Substitutions in a nanobody against a Chloroflexota protein

The target was a pyridoxamine 5'-phosphate oxidase N-terminal domain-containing protein from a Chloroflexota bacterium.

Target sequence: MVRMEASQLDGFLSNPYLCAFATVGKGGNPHITTIWYLFQDGHFFHIIYKDSVKYRNLQRGSNIAVCIHDSTEEGTLSAYGKPTTFVTPEDNRYDELHWVLSRRYFKSDEETSKYMKDIEDLDLVGVLWKPDKFVGFSTTDPNA

Starting nanobody, numbered sequentially along the chain: EVQLVESGGGLVQAGGSLRLSCVASGIIISFSVMAWYRQPPGNERDWVATIGPRRTKYADSVKGRFTVSRDNAKNTLYLQMNSLEPEDTATYYCWDVGRRIWGQGTLVTVSS

Predicted complex (target, then binder):
């Protein structure tokens, strides 16, 4: 495995991979789910259900870890940090961030627009956070 | 190629009205999330409104005075501005949120 350089991070994160999203429960227990991610302006953004274990953990001040894996290009990237802020549907940034995030995972504006209408009744919140550490590796030629 | 072209700006007296247009090409505007921003002289661009699939949201400073709409047949986004105030003086831009594309802007000057 070869360590990713800082110049490679934006290229890797431009891809709509799935994100393993980790939080820590009240008793120190890890909690991991697979969600979407956007990395923009030095921040990760995610949309989660307000009725979720990960949201409750974050409201208690849980740290965040993510792992993003590309099995096609054999790369992996982990990032670590703390929540910066929650972006509620009343926040002026919510609709634009939610659109930019969702559009990454659909083939067209039309499909994304349909998705956004289909989910309008869900009780969602945005999580915006700035990582303080990245660890990335390429597994294209593992030498271990 | 995606292009956004604003028009309809000009000089207007306080209390007056203007309608701005943003003609889009290279996208189907009815499927996009679009926004209006404005840049007052010597200042940064400020968010005005966002129109998406579910709803339209407005900055507090323009609520009740400005209305965003779109004409899908003309692939055009509108900003209807009523009860204009001198503080509304700015260059107005339309913005394609997903593609991060600005139009060239149209100047609105509101005189007292």
């Amino acid at each position: 495995m070869v360590r990713m350089e800082a110049s490679q991070l934006d290229g890797f994160l431009s891809n709509p991979y799935l994100c393993a999203f980790a939080t820590v429960g009240k008793g120190g227990n890890p909690h991991i789910t697979t969600i979407w991610y956007l990395f923009q302006d030095g921040h990760f953004f995610h949309i989660i259900y307000k009725d979720s274990v990960k949201y409750r953990n974050l409201q208690r001040g849980s740290n965040i870890a993510v792992c993003i894996h590309d099995s096609t290009e054999e790369g992996t990237l982990s990032a670590y940090g703390k929540p910066t802020t929650f972006v509620t549907p009343e926040d002026n940034r919510y609709d634009e961030l939610h659109w930019v995030l969702s559009r990454r995972y659909f083939k067209s504006d039309e499909e994304t627009s349909k998705y956004m209408k289909d989910i309008e009744d869900l009780d969602l919140v945005g999580v915006l956070w700035k990582p303080d550490k990245f660890v990335g590796f390429s597994t294209t030629d593992p030498n271990a | 190629e995606v292009q956004l072209v604003e028009s309809g700006g000009g000089l207007v007296q306080a209390g007056g009205s203007l309608r701005l247009s943003c003609v889009a090409s290279g996208i189907i505007i009815s499927f996009s999330v679009m926004a209006w921003y404005r840049q007052p002289p010597g200042n940064e661009r400020d968010w005005v409104a966002t129109i998406g699939p579910r709803r339209t949201k407005y900055a507090d400073s323009v609520k009740g005075r400005f209305t965003v709409s779109r004409d899908n047949a003309k692939n055009t986004l509108y900003l209807q501005m009523n009860s204009l105030e001198p503080e509304d003086t700015a260059t107005y831009y339309c913005w394609d949120v997903g593609r991060r594309i600005w139009g060239q802007g149209t100047l609105v000057t509101v005189s007292s």

All structures and binding effects here were computed, so experiments might show something different.

The first variant changed F to P at position 31, in the binder's CDR1, where the phenylalanine had rested against the target's D109 and E110. The target was predicted to find this nanobody about as tight a partner as before, so the starting design was kept. Proline touched the same residues and also the target's S113, while the binder's S32 lost its hydrogen bond to D109 and leaned on the target's W99. An aromatic ring was apparently not essential at position 31.

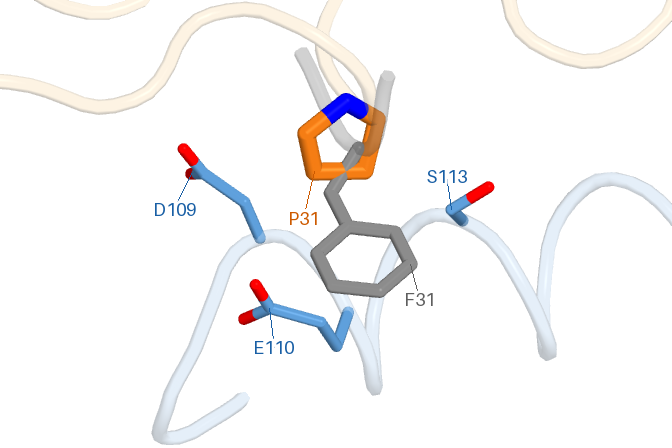
F to P at position 31 beside the target's D109, E110 and S113, with the old side chain gray, the new one orange and target residues blue. These views use one predicted model apiece and draw its polar contacts as dashes; some don't hold up in repeat predictions, and the text doesn't count them.

Next came V to M at position 33, also in CDR1, where valine had contacted the target's W99. Carrying this substitution, the binder formed a stronger predicted interaction, and the variant became the best design so far. Methionine kept the W99 contact and extended to D95 and E96 on the same target helix. Its longer, flexible side chain probably covered surface that valine could not reach, without crowding its neighbors.

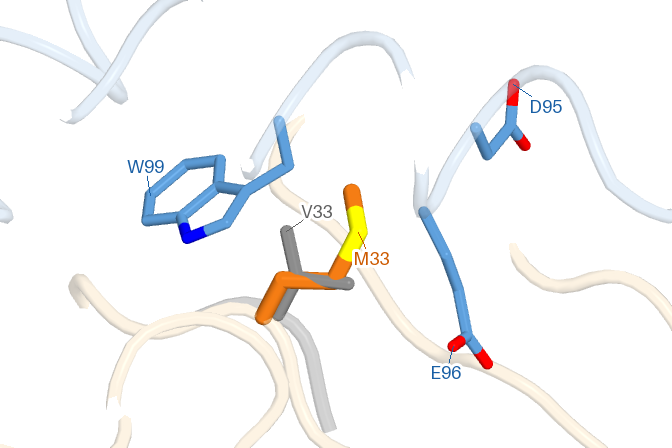
V to M at position 33, with the target's D95, E96 and W99.

In CDR2, R to Y at position 55 replaced an arginine that formed a salt bridge with the target's D95 and a hydrogen bond to the backbone of its P89. The computed verdict was strongly destabilizing for binding, and arginine stayed. The variant could not be placed reliably on the target, so its contacts were unknown. Tyrosine has no positive charge to pair with an aspartate, which may have been part of the problem.

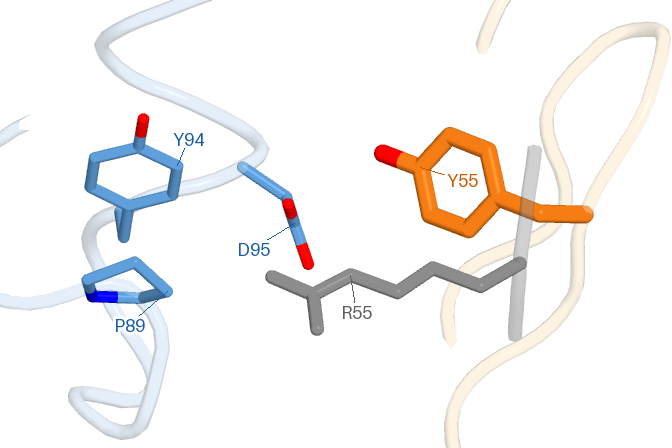
R to Y at position 55, with the target's P89, Y94 and D95.

F to G at position 31 removed the binder side chain that lay against the target's D109 and E110. This variant was expected to bind less avidly than the best design so far and was set aside. Glycine made a backbone hydrogen bond to the target's S113 but lost the contacts with D109 and E110. Since proline had been tolerated, the position seemed to need some side-chain surface, or a backbone less flexible than glycine's.

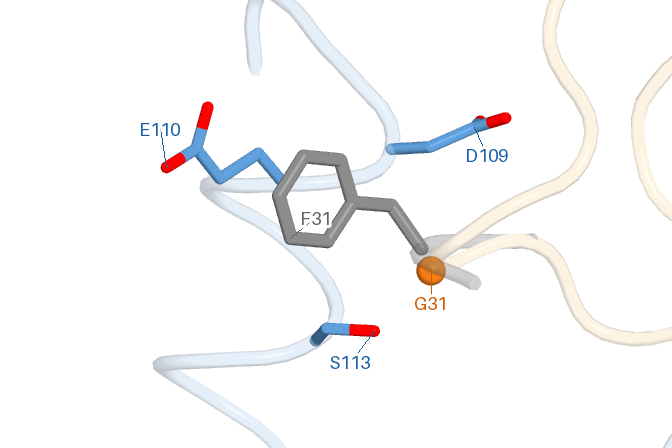
F to G at position 31, with the target's D109, E110 and S113.

Another variant changed P to L at position 53, a CDR2 residue nestled among the target's W99, S113, M116 and K117. The outcome was a steep decline in predicted binding, and proline was retained. No dependable binding arrangement emerged to explain it. Leucine is also nonpolar, so the likelier causes were its greater bulk in a snug site or the loss of proline's restraint on the loop.

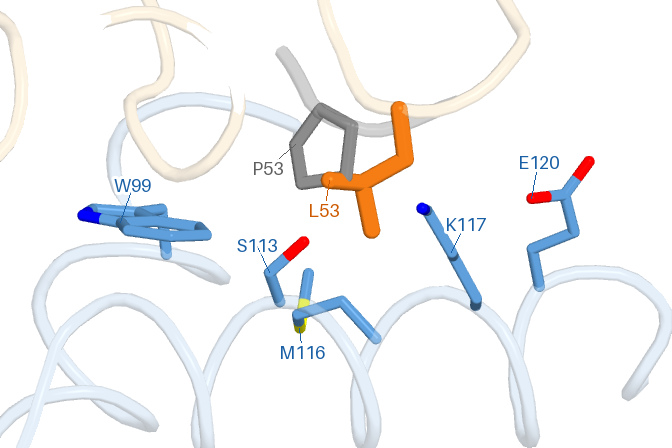
P to L at position 53, with the target's W99, S113, M116, K117 and E120.

S to A at position 32 took away a CDR1 hydroxyl that had hydrogen bonded to the target's D109. The substitution yielded a tighter binder in the modelling and joined M33 in the best design so far. Alanine only grazed the target's W99 and D109, so the contacts did not explain the gain. One possibility was that the serine's hydrogen bond had not repaid the cost of stripping water from its hydroxyl.

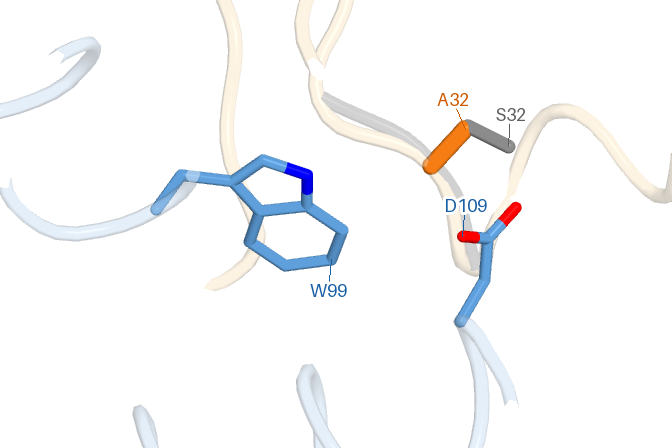
S to A at position 32, with the target's W99 and D109.

In CDR3, G to E at position 98 added an acidic side chain where glycine had just brushed the target's W99. The target was predicted to find this a far looser partner, and the substitution was dropped. Glutamate reached the target's R103, but the binder lost the hydrogen bond from Y37 to the target's E96, the contact of V97 with W99, and the hydrogen bond from R100 to the target's Q40. Making room for the side chain had probably shifted the loop and the framework beside it.

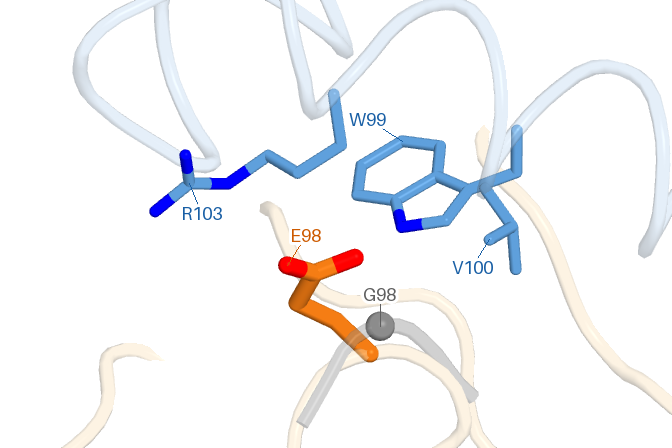
G to E at position 98, with the target's W99, V100 and R103.

F to W at position 31 enlarged the binder's ring next to the target's D109 and E110. With it, the predicted interaction roughly matched that of the best design so far, which kept its phenylalanine. Tryptophan held both contacts and spread to the target's S113 and K114. As with proline, touching more residues brought no clear benefit, perhaps because this polar patch offered little reward for extra nonpolar surface.

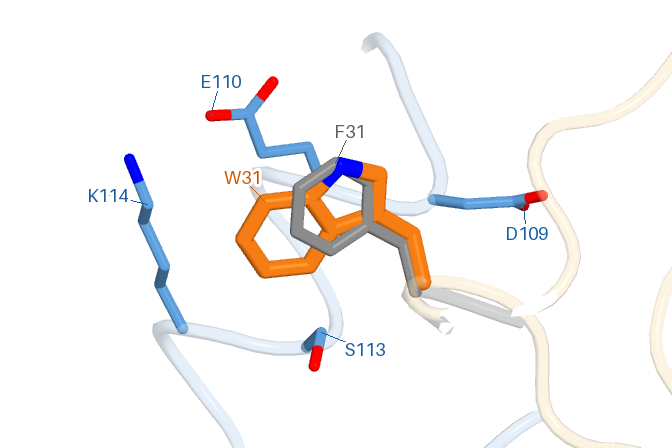
F to W at position 31, with the target's D109, E110, S113 and K114.

R to K at position 55 conserved the charge of the binder residue that engaged the target's D95 and the backbone of P89. The change was computed to destabilize binding and was not carried forward. Lysine kept the D95 salt bridge but lost the P89 hydrogen bond, and the rest of CDR2 rearranged its contacts. The binder's R54 gained a salt bridge with the target's E120, but P53 and R54 both left the target's M116, and the binder's K57 lost its hydrogen bond to the backbone of D91. Charge alone was evidently insufficient: arginine's broad guanidinium group can serve several partners at once and probably held the loop in place.

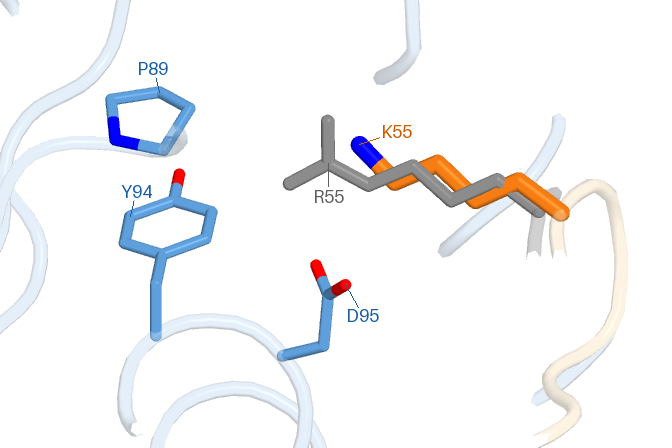
R to K at position 55, with the target's P89, Y94 and D95.

R to W at position 55 put a large aromatic group in place of the arginine linking the binder to the target's P89 and D95. This variant was expected to bind much less avidly, and the best design so far stood. As with tyrosine, the modelling found no convincing way to seat it on the target. That both uncharged rings fared worse than lysine suggested a need for positive charge, a slender side chain, or both.

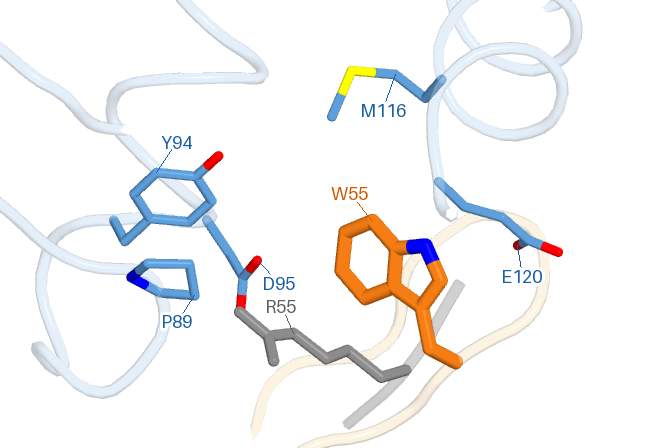
R to W at position 55, with the target's P89, Y94, D95, M116 and E120.

The binder was then changed from M to F at position 33, where methionine lay along the target's D95, E96 and W99. Predicted binding declined, so methionine remained. Phenylalanine touched the same residues, and the binder's K57 gained a salt bridge with D95, but the binder's Y37 and T50 lost their hydrogen bonds to E96. The rigid ring probably disturbed the polar network around that glutamate, which the pliable methionine had left intact.

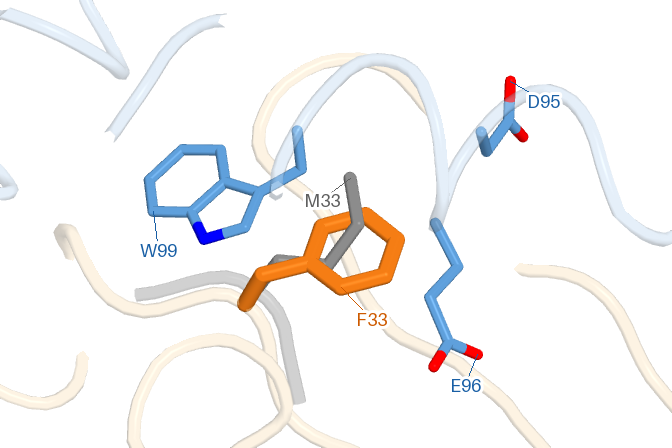
M to F at position 33, with the target's D95, E96 and W99.

R to P at position 99 replaced a CDR3 arginine that formed a salt bridge with the target's D109 while sitting close to the like charge of its R103. The substitution yielded a far looser binder in the prediction and was discarded. Proline made no consistent contact with the target, and the binder's T50 fitted less closely against E96. The salt bridge seemed to be worth more than any relief from repulsion, and proline may also have distorted the loop.

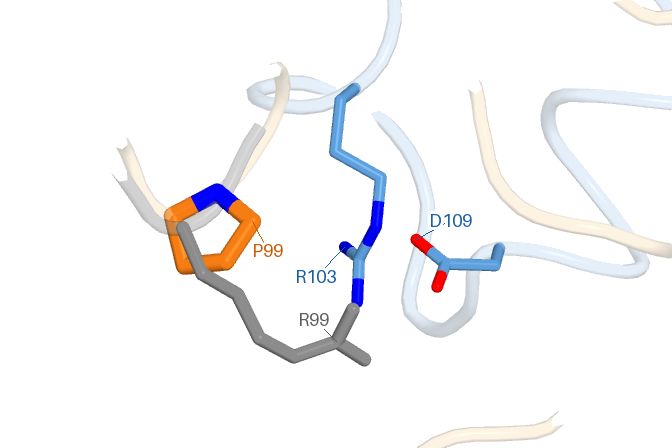
R to P at position 99, with the target's R103 and D109.

R to Y at position 99 offered a large, uncharged side chain in place of the same binder arginine, between the target's D109 and R103. The target was predicted to find this a looser partner, and arginine was kept. Tyrosine only skimmed those residues, and the binder's T50 again lost its close fit with E96. The loss was smaller than with proline, but the shared direction pointed to the value of the D109 salt bridge.

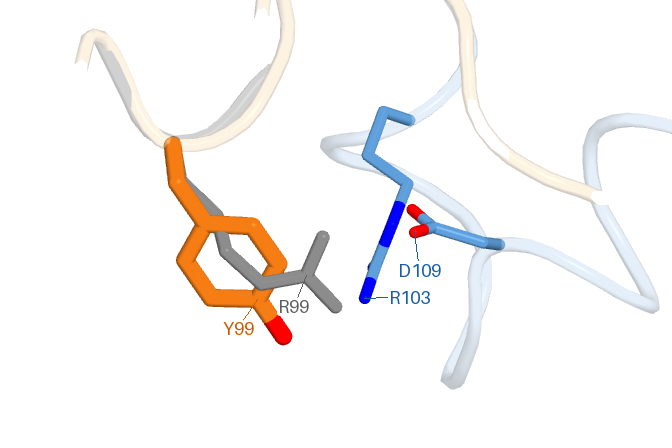
R to Y at position 99, with the target's R103 and D109.

A to K at position 32 introduced a positive charge where the binder's alanine had lightly touched the target's W99 and D109. Carrying it, the binder formed a much weaker predicted interaction, and alanine stayed. Lysine made a salt bridge with D109, but the binder's R99 lost its own. The newcomer appeared to have displaced an existing partner, and the series of serine, alanine and lysine suggested that this position was best left small and nonpolar.

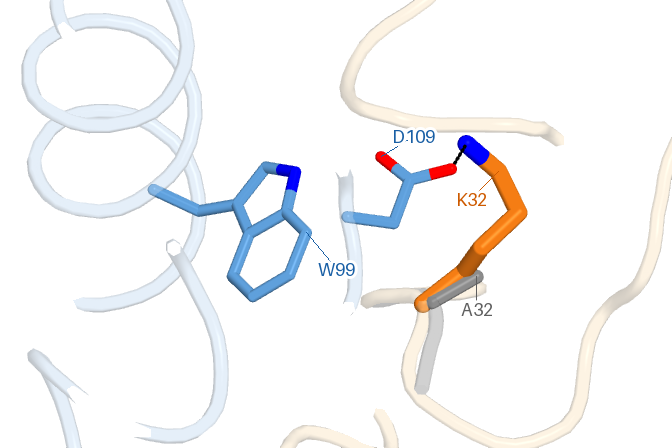
A to K at position 32, with the target's W99 and D109.

G to Q at position 98 placed a neutral polar side chain where the binder's glycine had made only faint contact with the target's W99. The computed effect on binding was destabilizing, and glycine was retained. Glutamine hydrogen bonded to W99 and touched the target's R103, yet the binder's Y37, V97 and R100 lost the same contacts as with glutamate. This shared pattern implicated side-chain bulk, although the charged version had fared worse.

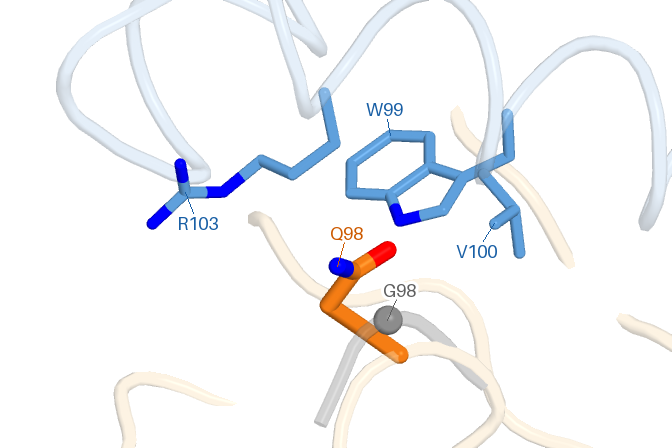
G to Q at position 98, with the target's W99, V100 and R103.

The best design overall carried V to M at position 33 and S to A at position 32. It was predicted to bind far better than the starting nanobody, with moderate confidence in the modelled interface.

Final sequence: EVQLVESGGGLVQAGGSLRLSCVASGIIISFAMMAWYRQPPGNERDWVATIGPRRTKYADSVKGRFTVSRDNAKNTLYLQMNSLEPEDTATYYCWDVGRRIWGQGTLVTVSS

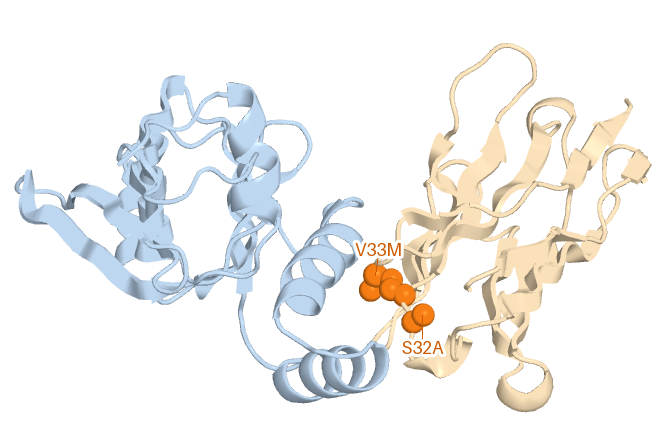
The final complex, with the target pale blue, the binder pale orange and the side chains that differ from the start shown as orange spheres.

The predictions favored a binder that fitted closely around the target's W99 and supplied partners for the nearby acidic residues. That meant a flexible methionine at binder position 33, a compact proline at 53, a small alanine at 32 and glycine at 98. Arginine was preferred at 55, for the target's D95 and P89 backbone, and at 99, for its D109. The hydrogen bonds from the binder's Y37 and T50 to E96, and from K57 to the target's P89 and D91 backbone, were never tested directly but looked worth preserving. Position 31 accepted phenylalanine, proline or tryptophan, though glycine weakened predicted binding.

The predictions argued against aromatic rings at binder positions 33, 55 and 99, added bulk at 53 and 98, proline at 99, and a lysine at 32 competing for D109. Above all, they disfavored new contacts gained at the expense of those that neighboring residues already made.